Student: What chemical problem does a binder face on this acyl carrier protein from an unclassified Micromonospora?

Tutor: The site mixes exposed aliphatic and aromatic side chains with charged and polar ones. A binder has to cover the greasy parts without stranding polar groups away from water or a partner.

Student: The target sequence is: MRMTITEEVQQQIAAVCEVGLEEIDLAARLSDLPHMDSLRFVELVAWARDRWQIDLRWNTLLDVQTGHAFVDLIEAARGRDLPEQRPHPSPDLRPGL

The starting minibinder is: MSEEDYNLRVYYSLNPKEKEILFRKLSRIYPEIKDEEDFDSFIYVMAKFPPDKIDDFIKRILAQ

Predicted complex (target, then binder):
């Protein structure tokens, strides 16, 4: 059986927080999930890095507020890694240099 | 008191030497923390969550 990234993340959040799957709302703020705390979130991030062999930088995690946003970040990181190409810094951030 | 101020009480009580020690020890535990930007981001991400675990974590790391 093949699970989606969303389904895997929801299951892992439930496991890390030691609650049932039905208690995890991916639309809620991660900090509001039952039993969620900073160290459990660090564990969740470490799991995701290992599960998909992706580079989740802490500066990109600053904008993650919900489980859905976390899934989106994982999906984006996987897309960057598949073709062995890395994102190139955009030169169009210089509007008058 | 903002939630972030409360979540970072122990961190804000650290002197510069203690912060440097914390950075070096965290970089050994979490190799993805490669520079000061990663370290700052790690701290602020953790501040989004209840601080009852982060305070004890910081104290434990510094005591090692």
């Amino acid at each position: 059986m093949r699970m989606t990234i969303t389904e895997e993340v929801q299951q892992q959040i439930a496991a890390v927080c030691e609650v049932g799957l039905e208690e995890i709302d991916l639309a809620a703020r991660l900090s509001d999930l039952p039993h969620m705390d900073s160290l459990r979130f660090v564990e969740l991030v470490a799991w995701a890095r290992d599960r998909w062999q992706i580079d989740l930088r802490w500066n990109t995690l600053l904008d993650v507020q919900t489980g859905h946003a976390f899934v989106d970040l994982i999906e984006a990181a996987r897309g960057r890694d598949l073709p062995e190409q890395r994102p190139h810094p955009s030169p169009d951030l210089r509007p008058g240099l | 008191m903002s939630e972030e101020d409360y979540n970072l009480r122990v961190y804000y009580s650290l002197n510069p030497k203690e912060k440097e020690i914390l950075f070096r020890k965290l970089s050994r535990i979490y190799p993805e923390i490669k520079d000061e930007e990663d370290f700052d981001s790690f701290i602020y991400v953790m501040a989004k969550f209840p601080p009852d675990k982060i305070d004890d974590f910081i104290k434990r790391i510094l005591a090692q």

How are its mutants judged?

Tutor: Every structure and outcome here is a computer prediction, untested by experiment. Each mutant is compared with the parent, the best design so far, and positions in swaps belong to the binder.

Student: Should I expect E3→Q/F49→L to bind better or worse than the parent?

Tutor: Worse; predicted binding drops. Position 3 makes no lasting contact either way. Binder F49, in the third helix, lies against target S31, M36, D37, S38 and F41, while leucine loses M36 and picks up L30. Losing the broad ring is the likelier cause, though the swaps are not separated.

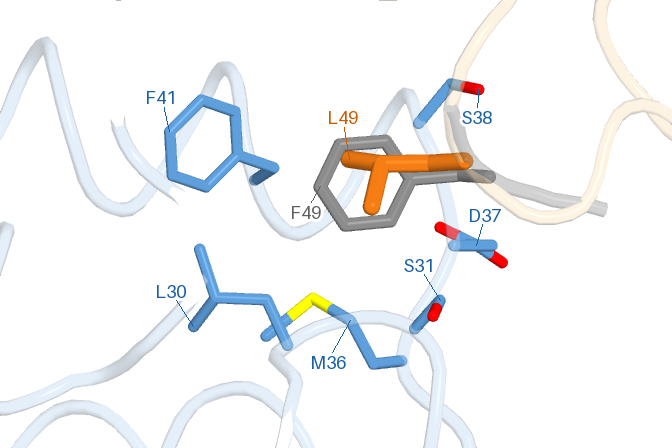
F49→L near target L30, S31, M36 and F41, with the old side chain gray, the new one orange and target residues blue. Dashes in these pictures mark polar contacts in a single prediction; the text goes by what most predictions agree on, which may be fewer bonds.

Student: Following K53→R, how does the binder compare?

Tutor: It is predicted to bind comparably. K53, in the fourth helix, forms a salt bridge with target D37, whereas arginine only grazes target S38. Binder D35 gains a bridge to target R57, so either that compensates or the original pair matters little.

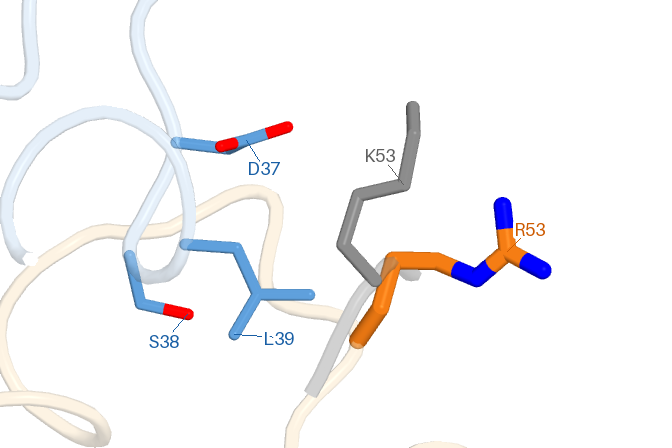
K53→R near target D37, S38 and L39.

Student: Is F42→L predicted to be an improvement?

Tutor: No, a step backward. From the third helix, F42 touches both V42 and W58 of the target, but leucine reaches only W58. Hydrogen bonds from binder E32 and E37 also disappear. The larger ring probably fills this space better.

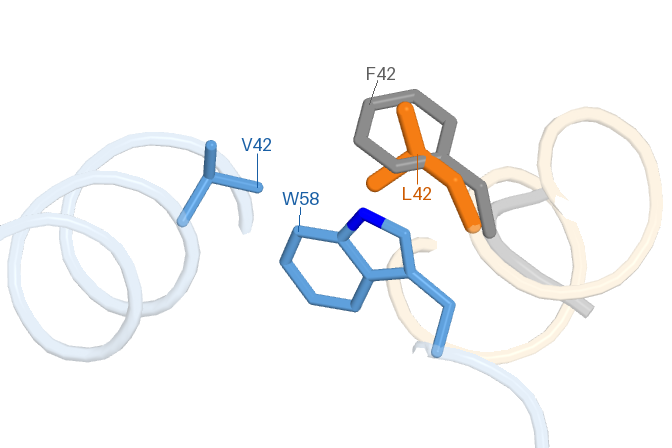
F42→L near target V42 and W58.

Student: Does I54→V sacrifice binding strength?

Tutor: No, predicted strength is preserved. I54, in the fourth helix, only brushes target S38, and the shorter valine has no consistent contact, so there seems little to lose.

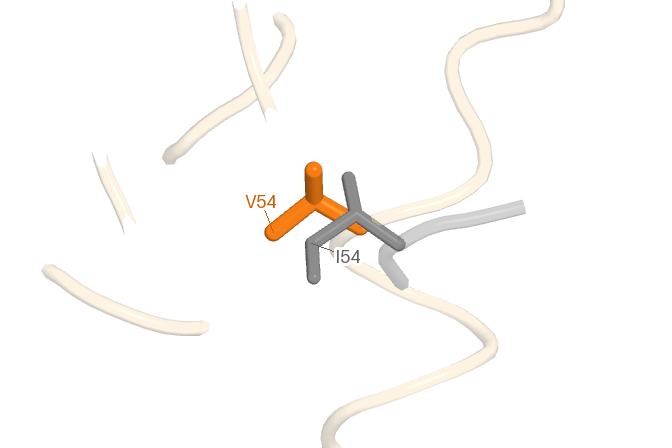
I54→V, with the old binder overlaid on the new pose and no target residue close enough to draw.

Student: Might E32→D be expected to bind more poorly?

Tutor: No; binding should be similar. In this loop, either acid forms a salt bridge with target R49 and a hydrogen bond with target W58. The shorter chain apparently reaches well enough.

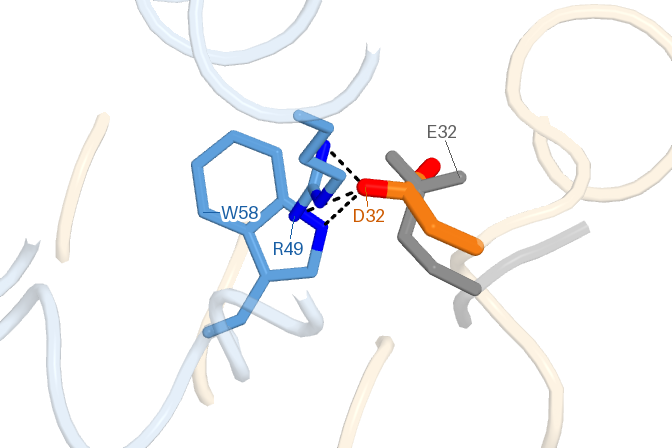
E32→D near target R49 and W58.

Student: Does K53→Y give better affinity?

Tutor: No, computed affinity is about equal. Tyrosine stays against target D37 but cannot form a salt bridge. Together with the arginine mutant, this suggests that the bridge is dispensable.

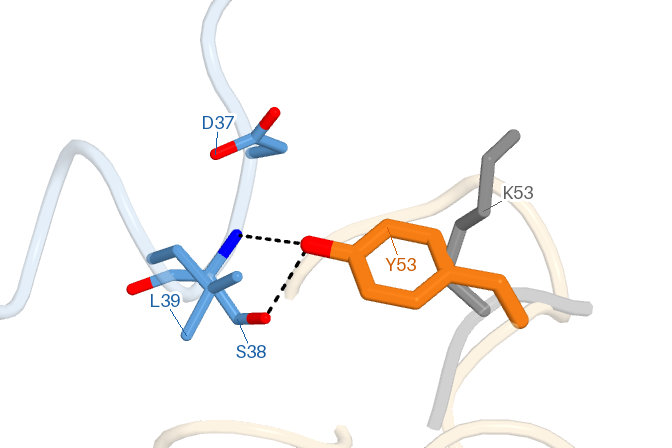
K53→Y near target D37, S38 and L39, with the old binder overlaid on the new pose.

Student: If I am considering E32→Y/F42→Y, should I expect better or worse binding?

Tutor: Worse, and the prediction cannot place the binder reliably. Both original residues touch target W58. One swap trades an acid for a bulky ring and the other adds a hydroxyl to a hydrophobic contact, so either could be responsible.

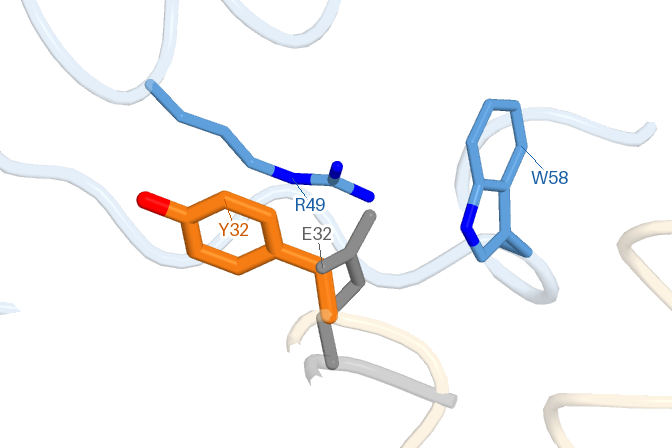
E32→Y near target R49 and W58.

Student: How does the binder fare after M46→W?

Tutor: It is modelled to bind worse than the parent. M46, in the third helix, rests against target S38 and V42. Tryptophan hydrogen-bonds to S38 and reaches L39, but leaves V42, while binder E32 and E37 lose their links to target R49 and N59. The rigid ring may nudge the binder out of position.

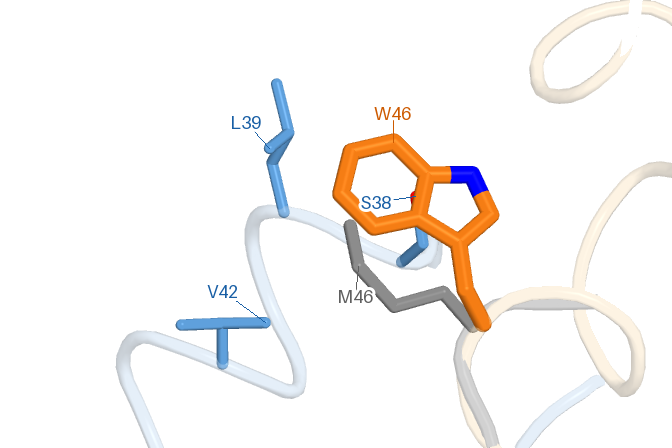
M46→W near target S38, L39 and V42.

Student: Would S41→L count as a predicted improvement?

Tutor: No, it is a setback. S41, in the third helix, nestles among target W58, N59 and L62. With leucine, no dependable arrangement of the complex emerges. I infer that there is little room here, even for a side chain that suits greasy neighbours.

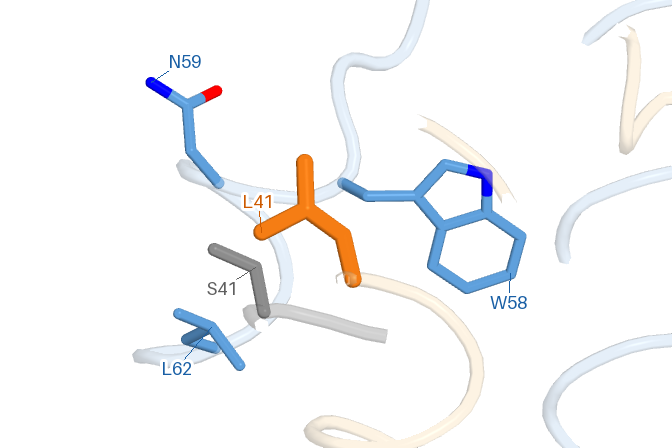
S41→L near target W58, N59 and L62.

Student: Does E32→S cost any binding strength?

Tutor: No, predicted strength improves. Serine gives up the salt bridge to target R49 but still touches it, and keeps a hydrogen bond to target W58. Binder D35 now pairs with target R57 and binder D38 settles against W58, although K53 leaves target D37. A small neutral residue may let this region seat more closely. This mutant becomes the parent.

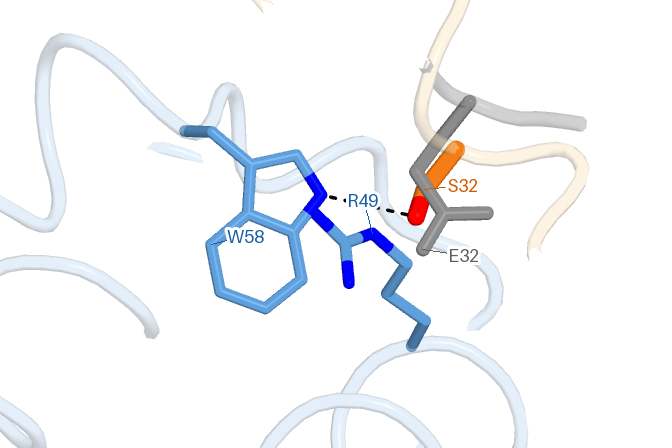
E32→S near target R49 and W58.

Student: Might V10→E/F49→Y be expected to weaken binding?

Tutor: Yes, far poorer binding is expected. Position 10, in the first helix, stays clear of the target, and tyrosine keeps the same neighbours as F49. Binder E37 loses its hydrogen bond to target N59, but others form, so the contacts do not explain so large a drop.

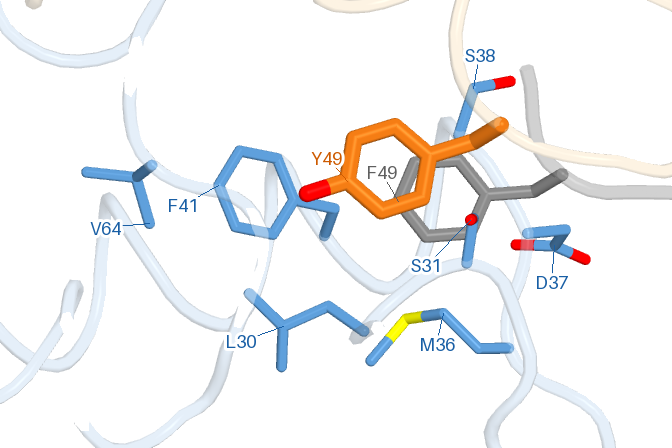
F49→Y near target L30, S31, M36 and F41.

Student: Does K34→R/I54→M raise affinity over the parent?

Tutor: Yes, predicted affinity is better. In the loop, arginine keeps lysine's salt bridge to target D55 and also lies against target R57. Their charges are alike, but flat guanidinium groups can stack. M54 just skims target S38, and binder K53 returns to target D37. Neither swap can take the credit alone, and both pass into the new parent.

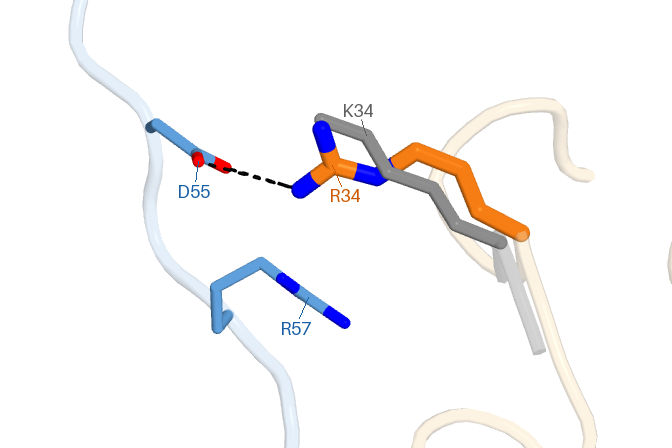
K34→R near target D55 and R57.

Student: Would D35→V/S41→F bind better or worse?

Tutor: Far worse in the prediction, with no trustworthy placement of the binder. Valine removes the loop charge that pairs with target R57, and phenylalanine brings a large ring to the spot beside target W58, N59 and L62. Crowding would fit the S41→L result, but the lost charge may contribute.

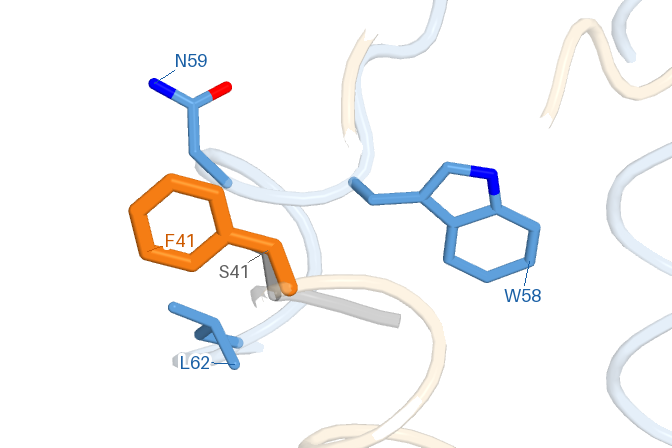
S41→F near target W58, N59 and L62.

Student: With F49→Y alone, how does binding compare?

Tutor: It is predicted to be worse. The ring still meets target L30, S31, M36, D37, S38 and F41, while binder K48 and K53 lose their close contact with target L62 and D37. The added hydroxyl may give up water without finding a good partner.

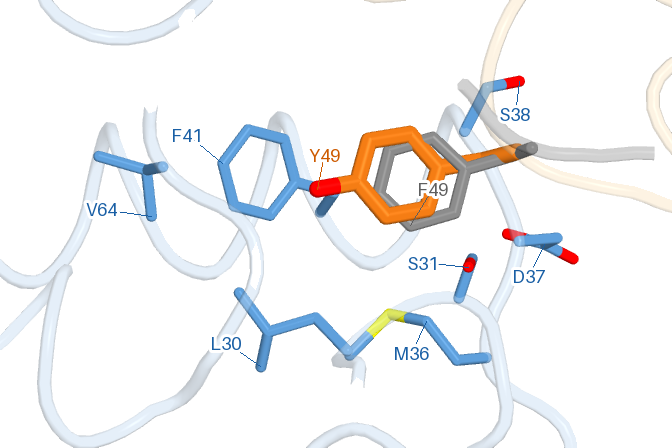
F49→Y near target L30, S31, M36 and F41.

Student: Is K48→R/F49→Y an improvement in the prediction?

Tutor: No, a step backward. At the end of the third helix, arginine does what lysine does, leaning on target L62 and hydrogen-bonding to its backbone. Tyrosine keeps the ring's neighbours. Since F49→Y is unfavorable alone, it probably explains the loss here.

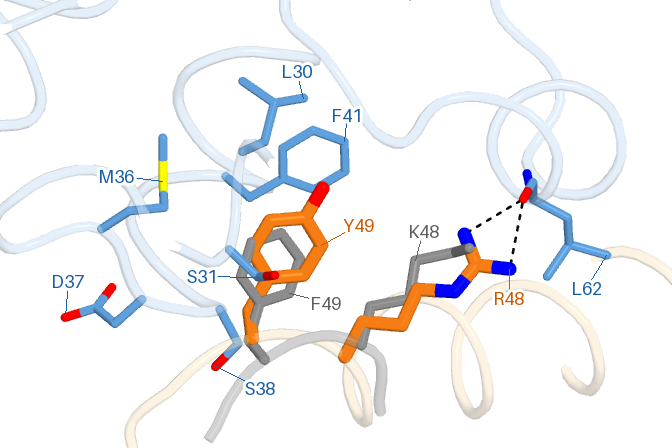
K48→R/F49→Y near target M36, F41 and L62.

Student: Does F49→E give up binding strength?

Tutor: Yes, a great deal of predicted strength, and the binding arrangement becomes uncertain. Glutamate would put a negative charge among target L30, M36 and F41, close to the acidic D37. Burial and repulsion could both count against it.

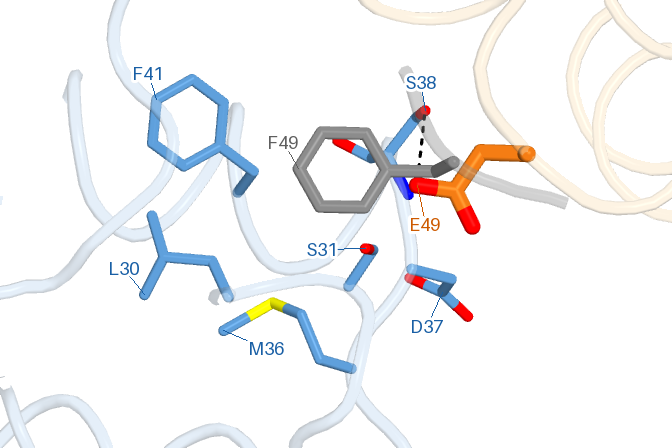
F49→E near target L30, M36, D37 and F41.

Student: Should I expect E37→D/V45→S to bind more poorly?

Tutor: Yes, much poorer binding is expected. Both positions are in the third helix. The shortened acid loses its hydrogen bond to target N59. V45 sits among target F41, W58, L61 and L62, whereas serine keeps only W58. Leaving that hydrophobic hollow underfilled looks costly, though the two effects are not separated.

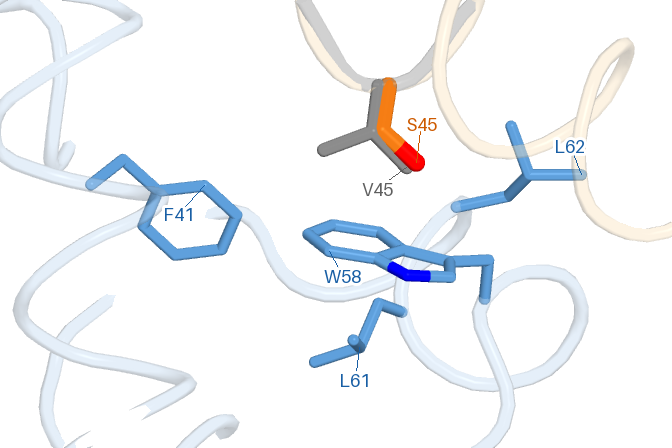
V45→S near target F41, W58, L61 and L62.

Student: Does M46→K/K53→R bring better affinity?

Tutor: No, computed affinity is far poorer. Lysine at 46 keeps target S38 but loses target V42, and arginine at 53 drifts away from the target. K53→R is neutral on the starting design, so I suspect the charge replacing methionine beside a greasy surface.

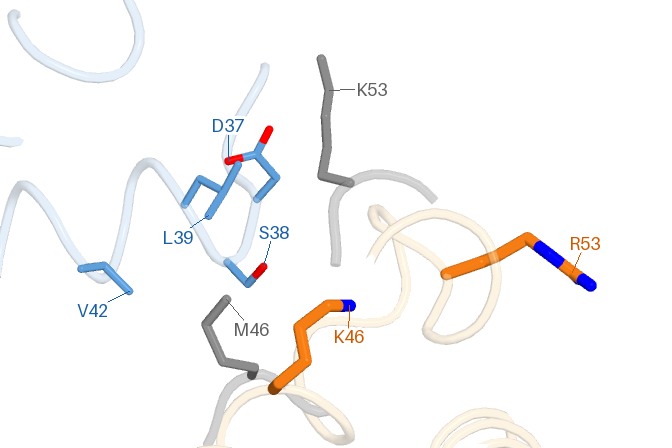
M46→K/K53→R near target D37, S38, L39 and V42.

Student: Should I expect P50→S to bind better or worse?

Tutor: Better; predicted binding improves. P50, in the loop after the third helix, has no lasting target contact. Serine hydrogen-bonds to both the side chain and the backbone of target S38. Unlike proline, it offers a hydroxyl and a backbone NH, which plausibly outweighs the contacts lost to target L61, L62 and D37. This swap is kept.

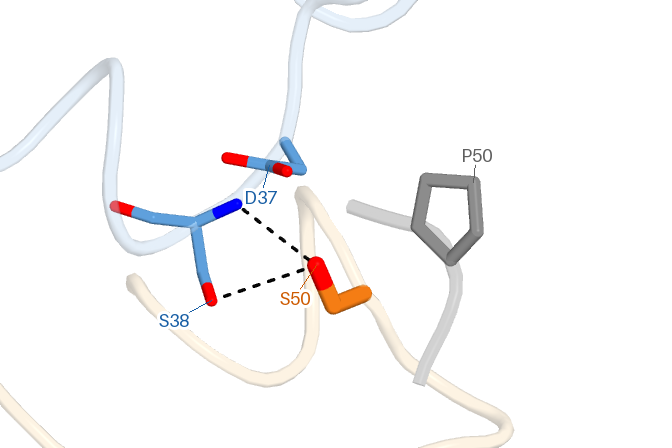
P50→S near target D37 and S38.

Student: Which design comes out best overall?

Tutor: The one carrying E32→S/K34→R/P50→S/I54→M. It is predicted to bind far better than the start, with a confidently modelled interface.

Its sequence is: MSEEDYNLRVYYSLNPKEKEILFRKLSRIYPSIRDEEDFDSFIYVMAKFSPDKMDDFIKRILAQ

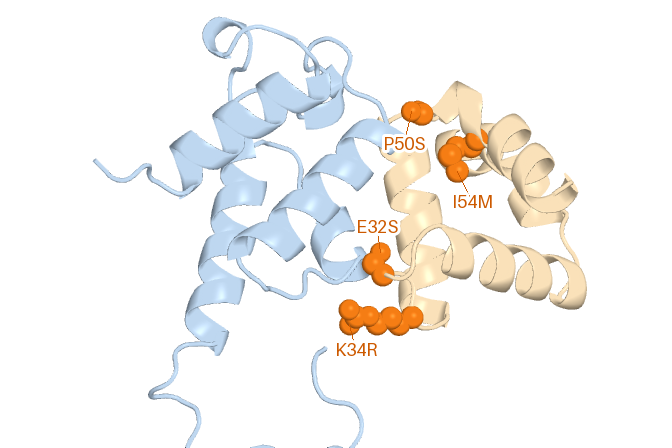
The whole final complex, with the target pale blue, the binder pale orange and side chains that differ from the start as orange spheres.

Student: So what does this target want from a binder?

Tutor: The predictions favor a closely fitted hydrophobic centre on the binder's third helix. That means phenylalanine at 49 against target L30, M36 and F41, and phenylalanine at 42 across target V42 and W58. Valine at 45 and methionine at 46 appear to complete it, although the evidence for valine comes from a paired swap. Position 41, beside target W58 and N59, seems to need a small residue such as serine.

Around that centre, they favor small hydrogen-bonding residues in the loops, with serine at 32 for target W58 and serine at 50 for target S38. The best design also pairs binder R34 with target D55 and binder D35 and D38 with target R57, while binder E37 and K48 hydrogen-bond to target N59 and the backbone of L62 and V64. Their individual worth is not established, and the starting salt bridges from 32 and 53 appear expendable.

The predictions argue against bulk at 41, tryptophan at 46, a smaller side chain at 42, a hydroxyl or charge at 49, and probably polar or charged replacements at 45 and 46.